# Designing a minibinder against RfaY

This site on RfaY, a lipopolysaccharide core biosynthesis protein of Enterobacteriaceae, poses a mixed chemical problem. Its β-strands offer backbone hydrogen bonds and hydrophobic side chains, with charged residues close by. A binder must cover the nonpolar surface without stranding polar groups away from water.

Target sequence: MHKKDYYENLIYQTDRVRGEGIQSINDYFLLAERKTLNFAHYYIMLIEYIEGVGLNEYLEISEDLKDQLSESIKELHQHGMVSGDPHKGNFIVSEKGLRLIDLSGKKTTAVLKAKDRIDLERHYNIKNELKDFGYTYLIFKKKIKKVIRDVKVKLGLKSK

Starting 64-residue minibinder: MSKDKNIKIIGASLYLKVDKMSKEAFEKLVSILVDFLNKNDPTKITKEDVRQMLIDAGVIEVED

Structure prediction before any mutation:
Amino acid sequence: MHKKDYYENLIYQTDRVRGEGIQSINDYFLLAERKTLNFAHYYIMLIEYIEGVGLNEYLEISEDLKDQLSESIKELHQHGMVSGDPHKGNFIVSEKGLRLIDLSGKKTTAVLKAKDRIDLERHYNIKNELKDFGYTYLIFKKKIKKVIRDVKVKLGLKSK
Amino acid sequence: MSKDKNIKIIGASLYLKVDKMSKEAFEKLVSILVDFLNKNDPTKITKEDVRQMLIDAGVIEVED
Repeated sequence: MHKKDYYENLIYQTDRVRGEGIQSINDYFLLAERKTLNFAHYYIMLIEYIEGVGLNEYLEISEDLKDQLSESIKELHQHGMVSGDPHKGNFIVSEKGLRLIDLSGKKTTAVLKAKDRIDLERHYNIKNELKDFGYTYLIFKKKIKKVIRDVKVKLGLKSK
Repeated sequence: MSKDKNIKIIGASLYLKVDKMSKEAFEKLVSILVDFLNKNDPTKITKEDVRQMLIDAGVIEVED
């Protein structure tokens, strides 16, 4: 997806998914874009302010919160969106429940969904139970990269 | 009159895309947004509040 289409897709998909009943994701009020002769793009976004406590402020995250987080991501995937970066700073515990921010404007794929699930495991120890094509592809890709790096080290092509 | 005719609303969200927004129009928009945020409680702002503010400021027009 081209960079300038990223934010358009993010807002369009967010509006669609919220209209389908998923109101835990943050809303967008405005996107304005300025171009200067094909040079740098400038963007203004006015985004819903969500009052609450970010998960990055928690010393420990309860099993109940992990279940809510996991279910929120599953629901998001079912509606054709991904977080893209589900770290603790992208979740806010508000009066109305767990809220999700900074979702991905990329075209949703099984690989991107699997990446979310792997990142949930990395960030929160939430085990990925779905071993679909996207998951298998990412695991295989990581193994190949490791083999190539190990070969480079043995051959002295990669130092320090 | 100096309203940016390239600004368009997409779906239920306000999306203002301008292929050739002038520096002056962009800076004016920033000033309008800053003034709006200074006058309003961010926890109570709605999409309709933003839409109406942009209409009142002459940034967008209501289509018939």

All structures and effects on binding here are a computational model's plausible guesses rather than measurements. Target residues are always marked as such; all others belong to the binder.

The starting binder, our first working design, pairs Leu14 and Leu16 with the target's backbone at Leu31 and Glu33. Its helices cover target Phe29, Leu30, Ile44 and Leu46.

## Tyr15Phe and Lys47Val

Tyr15Phe with Lys47Val reduces predicted binding. Originally, Tyr15 lies against target Glu8 and Leu31, while Lys47 forms salt bridges with target Asp15 and Asp27. The mutations remove a hydroxyl and a charge, but the variant cannot be placed reliably, so the cause stays open.

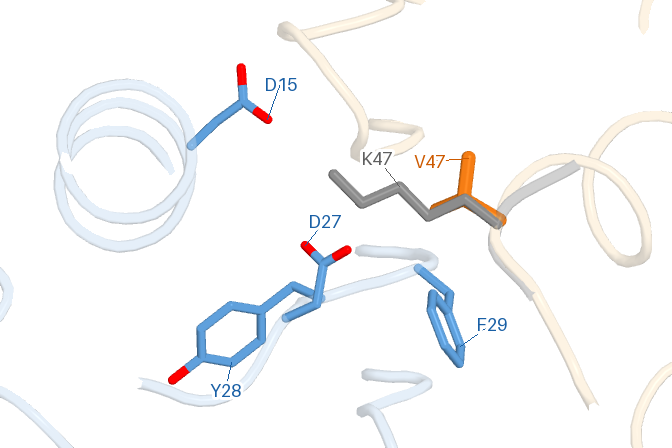
Lys47Val, with the old side chain gray, the new one orange, and target Asp15, Asp27, Tyr28 and Phe29 blue. Here and below, any dashes link polar atoms that lie close in one sampled model; the text goes by what most predictions agree on, which may be fewer bonds.

## Leu16Met and Lys17Arg

Leu16Met and Lys17Arg leave predicted binding essentially unchanged. Methionine preserves leucine's backbone pairing and its packing against target Leu30 and Ala32. Arginine escapes lysine's proximity to the like-charged target Lys4, but only grazes target Glu33.

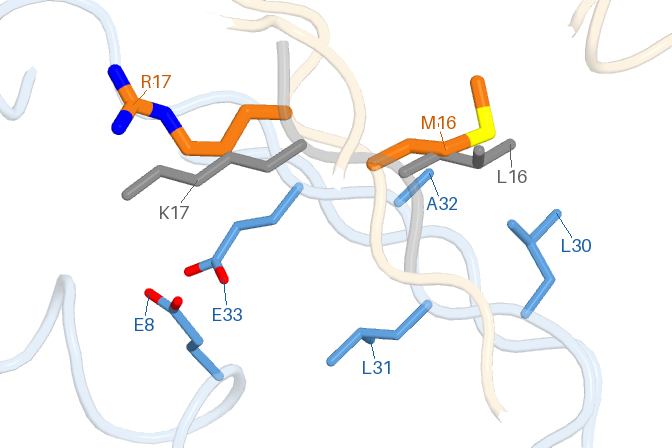
Leu16Met and Lys17Arg beside target Glu8 and Leu30 through Glu33.

## Gly11Ile and Val18Ile

With Gly11Ile and Val18Ile, predicted affinity is lower. Ile11 finds no stable partner, and the binder shifts so that position 18, formerly peripheral, pairs with target Leu31 and Glu33. Leu14 loses its backbone pairing, suggesting a less favorable strand alignment.

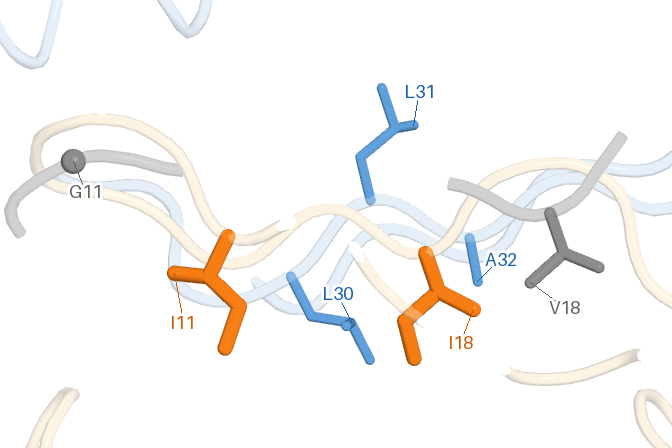
Val18Ile and Gly11Ile with target Leu30, Leu31 and Ala32, the old binder overlaid on the new pose.

## Ala12Gly, Lys23Ala, Leu29Val and Ile45Ala

Together, Ala12Gly, Lys23Ala, Leu29Val and Ile45Ala reduce predicted binding. Gly12 keeps the backbone hydrogen bond to target Asp15, but Ala23 and Ala45 scarcely reach target Arg34 and Phe29, and position 29 loses its faint contacts. Thinner packing is a likely cause.

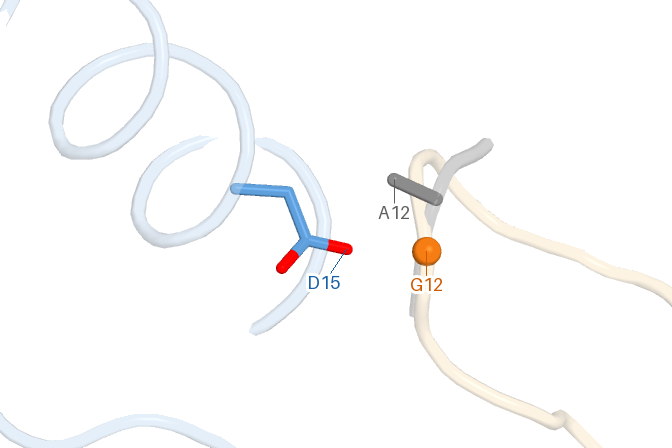
Ala12Gly beside target Asp15.

## Gly11Tyr and Lys17Met

Gly11Tyr plus Lys17Met lowers predicted affinity. Gly11 originally sits near target Asp15, and Lys17 near target Lys4. Both designs with a bulky residue at position 11 fare poorly, hinting at limited room, but this one yields no dependable structure to inspect.

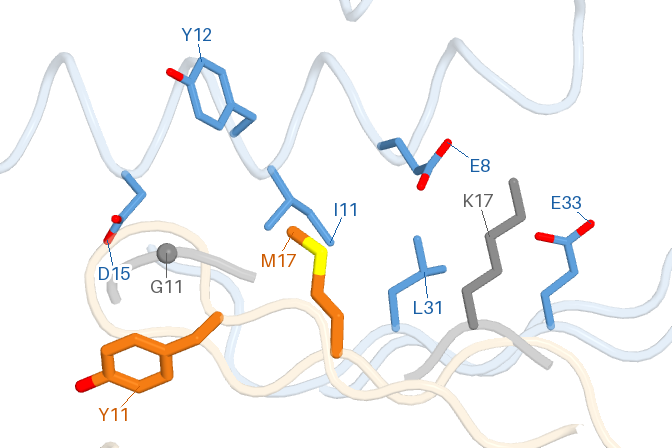
Gly11Tyr and Lys17Met overlaid on the earlier pose, near target Glu8, Tyr12, Asp15 and Glu33.

## Tyr15Asn, Asp19Gln, Phe26Arg and Ile45Val

Combining Tyr15Asn, Asp19Gln, Phe26Arg and Ile45Val greatly reduces predicted binding. The rings that covered target Leu31 (Tyr15) and target Arg34, Tyr42 and Ile44 (Phe26) are gone, and Arg26 might repel target Arg34. Without a reliable pose, this remains conjecture.

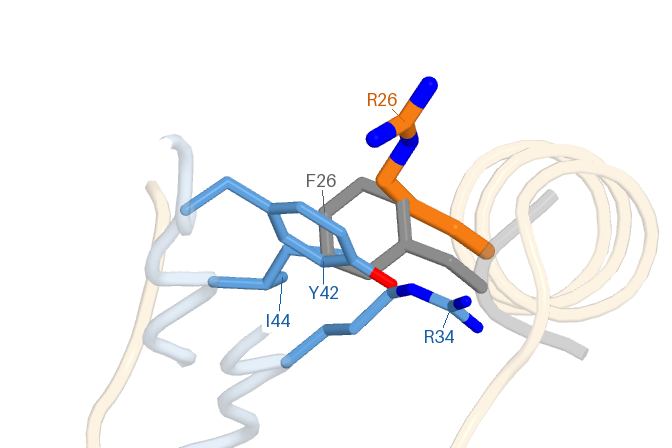
Phe26Arg with target Arg34, Tyr42 and Ile44.

## Val18Leu and Lys23Asp

Val18Leu and Lys23Asp improve predicted binding, and both enter the working design. Where valine made only glancing contact, Leu18 rests against target Ala32 and Arg34, and its backbone hydrogen-bonds to target Glu33 and Arg34. Asp23 replaces a positive neighbor of target Arg34 with a salt-bridge partner.

Asp19 and Met21 also gain hydrogen bonds, to target Lys35 and Arg34 respectively. The whole loop appears better seated, although neither mutation can take sole credit.

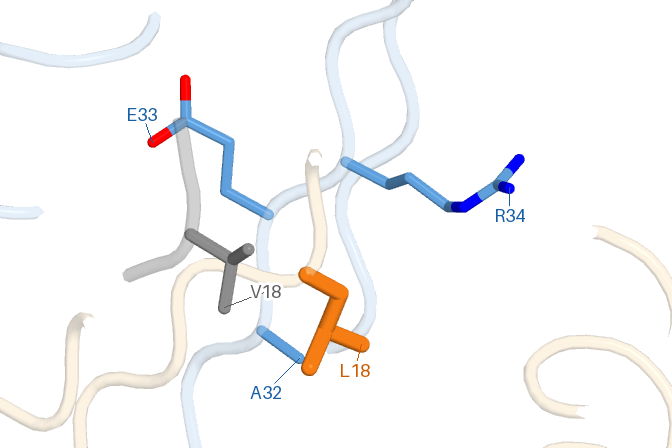
Val18Leu beside target Ala32, Glu33 and Arg34.

## Tyr15Arg and Asp49Ser

After Tyr15Arg and Asp49Ser, predicted binding is about the same. Arg15 trades tyrosine's hydrogen bond to target Glu33 for salt bridges with target Glu8 and Glu33. Losses may offset this: Lys8 gives up target Glu8, and Ile10 leaves target Ile11 and Tyr12. Position 49 stays off the interface.

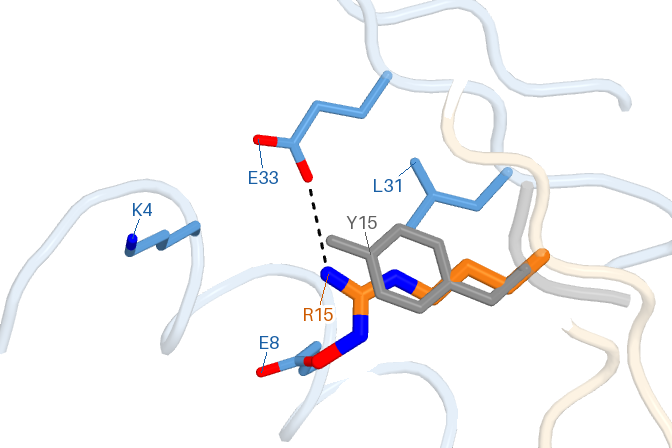
Tyr15Arg among target Lys4, Glu8, Leu31 and Glu33.

## Ile7Lys and Tyr15Arg

Pairing Ile7Lys with Tyr15Arg leaves predicted affinity similar. Position 7 makes no lasting contact, and Arg15 now only brushes the target. Lys17 bridges to target Glu8 and Glu33 instead, while Lys8 and Ile10 suffer the same losses, apparently another even exchange.

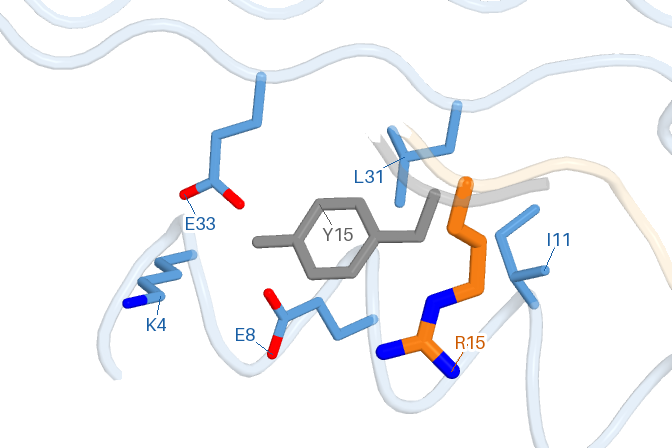
Tyr15Arg with target Glu8, Ile11, Leu31 and Glu33.

## Ile9Glu and Ser13Ala

With Ile9Glu and Ser13Ala, predicted affinity is higher, and both are carried forward. Ser13 hydrogen-bonds to the backbone of target Tyr28, whereas Ala13 nestles against target Tyr28 and Phe29. Leu14 gains backbone pairing with target Phe29. This longer pairing plausibly outweighs lost polar contacts with target Glu8 and Asp15. Position 9 has no steady partner, though an indirect effect is possible.

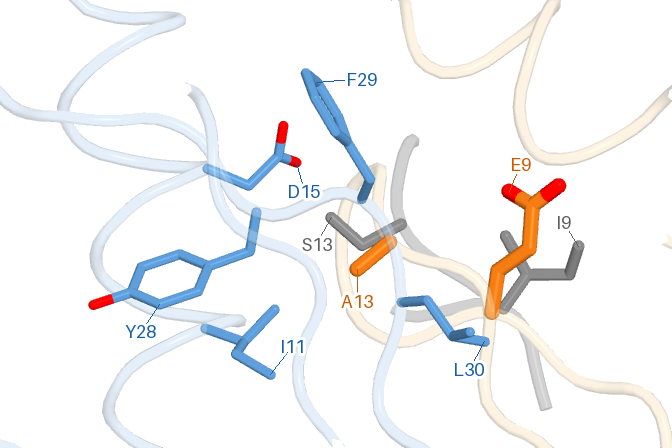
Ser13Ala and Ile9Glu with target Asp15, Tyr28 and Phe29.

## Ile7Lys, Ala12Gly, Ala25Asp and Leu54Phe

Ile7Lys, Ala12Gly, Ala25Asp and Leu54Phe improve predicted binding and join the working design. Phe54 covers target Leu30 as leucine did, Gly12 grazes target Asp15, and positions 7 and 25 remain unengaged. Elsewhere, Lys47 gains a salt bridge with target Asp27, and Leu33 moves from target Ile44 to target Leu46. These contacts single out no cause.

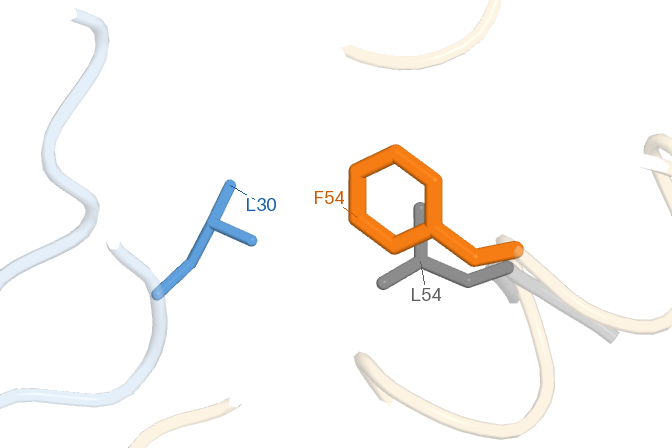
Leu54Phe beside target Leu30.

## Ala13Phe and Phe26Tyr

Ala13Phe with Phe26Tyr lowers predicted affinity. Tyr26 retains the packing against target Arg34 and Ile44. Phe13 reaches further than alanine, adding target Ile11, Leu30 and Leu31, but Ile10 loses target Glu8 and Ile11. The ring may gain its contacts at a neighbor's expense.

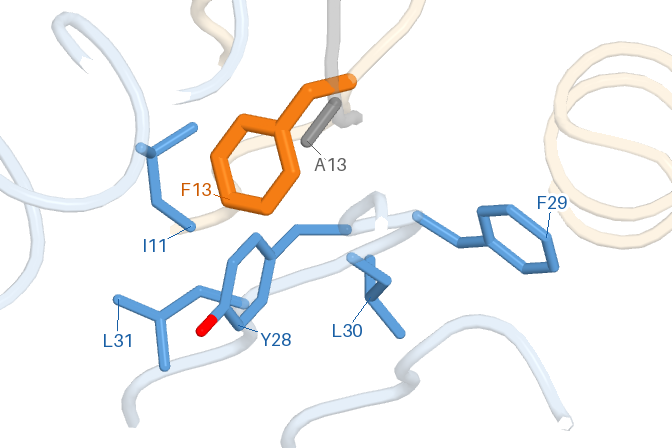
Ala13Phe among target Ile11 and Tyr28 through Leu31.

## Met21Glu and Val50Phe

Under Met21Glu and Val50Phe, predicted binding is sharply reduced. Phe50 adds target Leu30 to valine's partners, target Phe29 and Leu46. However, positions 18, 19 and 21 lose hydrogen bonds to target Arg34 and Lys35, so a loosened loop may be responsible.

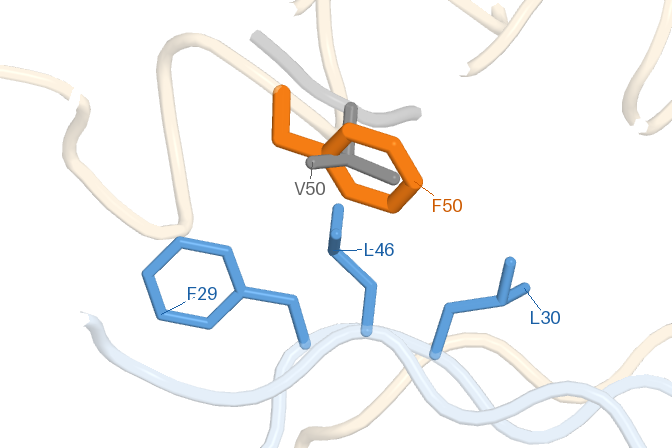
Val50Phe with target Phe29, Leu30 and Leu46.

## Lys47Gln and Phe54Ala

Lys47Gln and Phe54Ala leave predicted binding roughly unchanged and are not retained. Gln47 still lies against target Phe29, exchanging the salt bridge to target Asp27 for a hydrogen bond to target Tyr28's backbone. Ala54 loses target Leu30, which Val50 picks up. Neither the charge nor the ring seems essential.

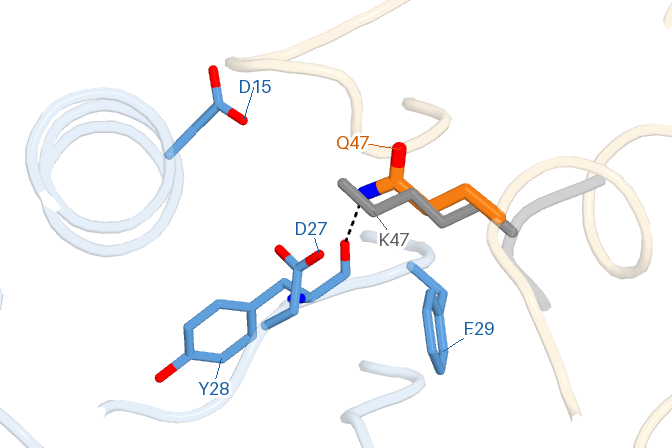
Lys47Gln near target Asp15, Asp27, Tyr28 and Phe29.

## Met1Asn, Pro42Tyr, Ile45Val and Val50Trp

Met1Asn, Pro42Tyr, Ile45Val and Val50Trp give much lower predicted affinity. Position 1 stays unengaged, and Tyr42 and Trp50 keep their predecessors' partners. Val45 largely withdraws from target Phe29, while Phe54 replaces Leu33 on target Leu46. Poorer hydrophobic fit is plausible, though the contacts hardly explain so large a drop.

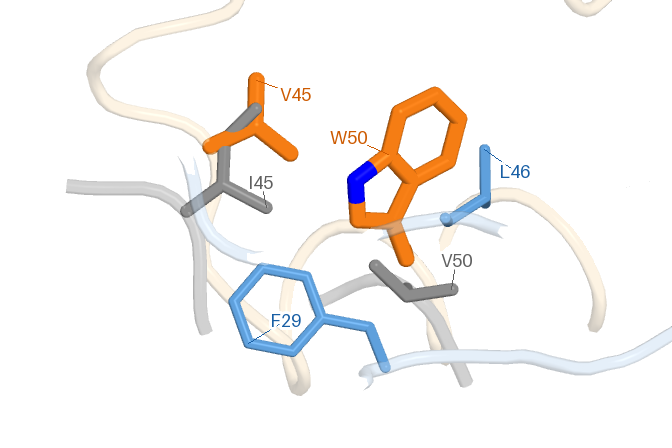
Val50Trp and Ile45Val beside target Phe29 and Leu46.

## Gly11Pro, Ala13Pro, Leu18Lys and Ser22Lys

With Gly11Pro, Ala13Pro, Leu18Lys and Ser22Lys, predicted binding is greatly reduced. Position 13 leaves target Tyr28 and Phe29, and positions 18 and 22 lose their hydrogen bonds to target Arg34. The rigid prolines may distort the approach to the strand, while the lysines may repel that arginine.

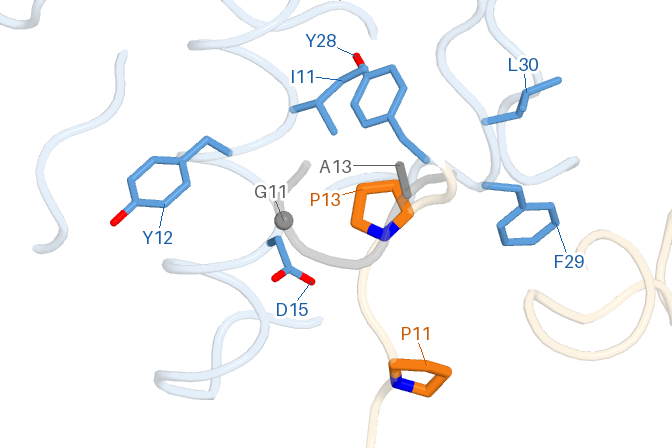
Ala13Pro and Gly11Pro near target Ile11, Asp15, Tyr28 and Phe29.

## Met1Phe and Met21Val

Met1Phe plus Met21Val makes predicted affinity far lower. Position 1 remains off the interface, but position 21 loses its backbone hydrogen bond to target Arg34, and the binder shifts. Valine branches close to the backbone and may disfavor the loop's bound shape.

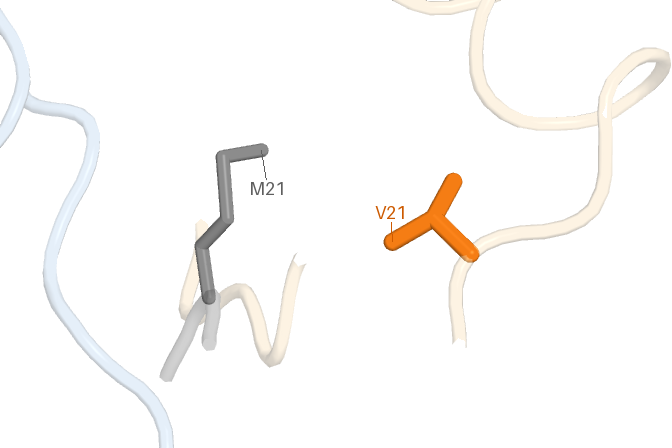
Met21Val, with the old binder overlaid on the new pose and no target residue near enough to draw.

## Ala13Ser and Leu16Tyr

Ala13Ser and Leu16Tyr strongly reduce predicted binding. Ser13 exchanges packing against target Tyr28 and Phe29 for hydrogen bonds to target Asp15 and Tyr28. Tyr16 keeps the backbone pairing but loses target Ala32. The new polar bonds, which compete with water, may not repay the lost packing.

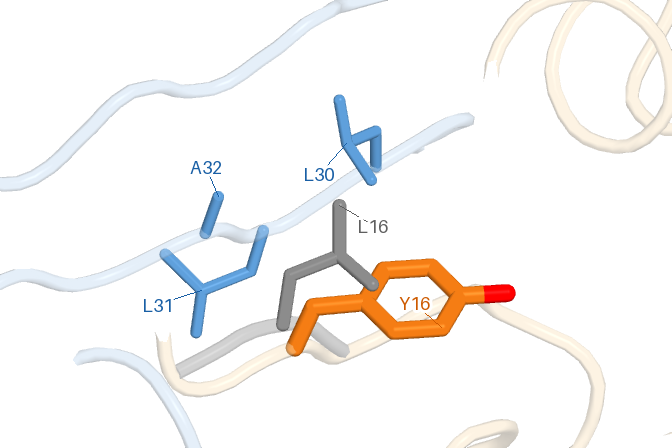
Leu16Tyr beside target Leu30, Leu31 and Ala32.

## The resulting design

The best design carries Ile7Lys, Ile9Glu, Ala12Gly, Ser13Ala, Val18Leu, Lys23Asp, Ala25Asp and Leu54Phe. Its predicted binding is greatly improved over the start, and its interface is modelled with confidence.

Final sequence: MSKDKNKKEIGGALYLKLDKMSDEDFEKLVSILVDFLNKNDPTKITKEDVRQMFIDAGVIEVED

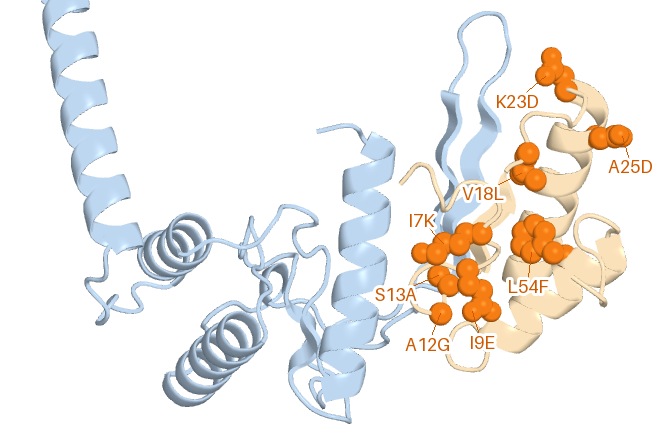
The final complex, with the target pale blue, the binder pale orange and the mutated side chains as orange spheres.

## What this target wants

Because the mutations come in groups, preferences at single positions are inferences. The predictions favor a binder whose Leu14, Leu16 and Leu18 pair with the target's backbone at Phe29, Leu31 and Glu33, preceded by a small, nonpolar Ala13. They also favor surrounding target Arg34 with backbone hydrogen bonds from Leu18, Met21 and Ser22, an acidic Asp23 and an aromatic Phe26. Aliphatic Leu33, Ile45 and Val50 suit the patch formed by target Phe29 and Leu46.

There is some latitude: arginine at 15, methionine at 16, glutamine at 47 and alanine at 54 all appear in designs with unchanged predicted binding. The predictions argue against bulk or proline at 11 and 13, glutamate or valine at 21, shortening Ile45, aromatic rings at 50, and added positive charge near target Arg34.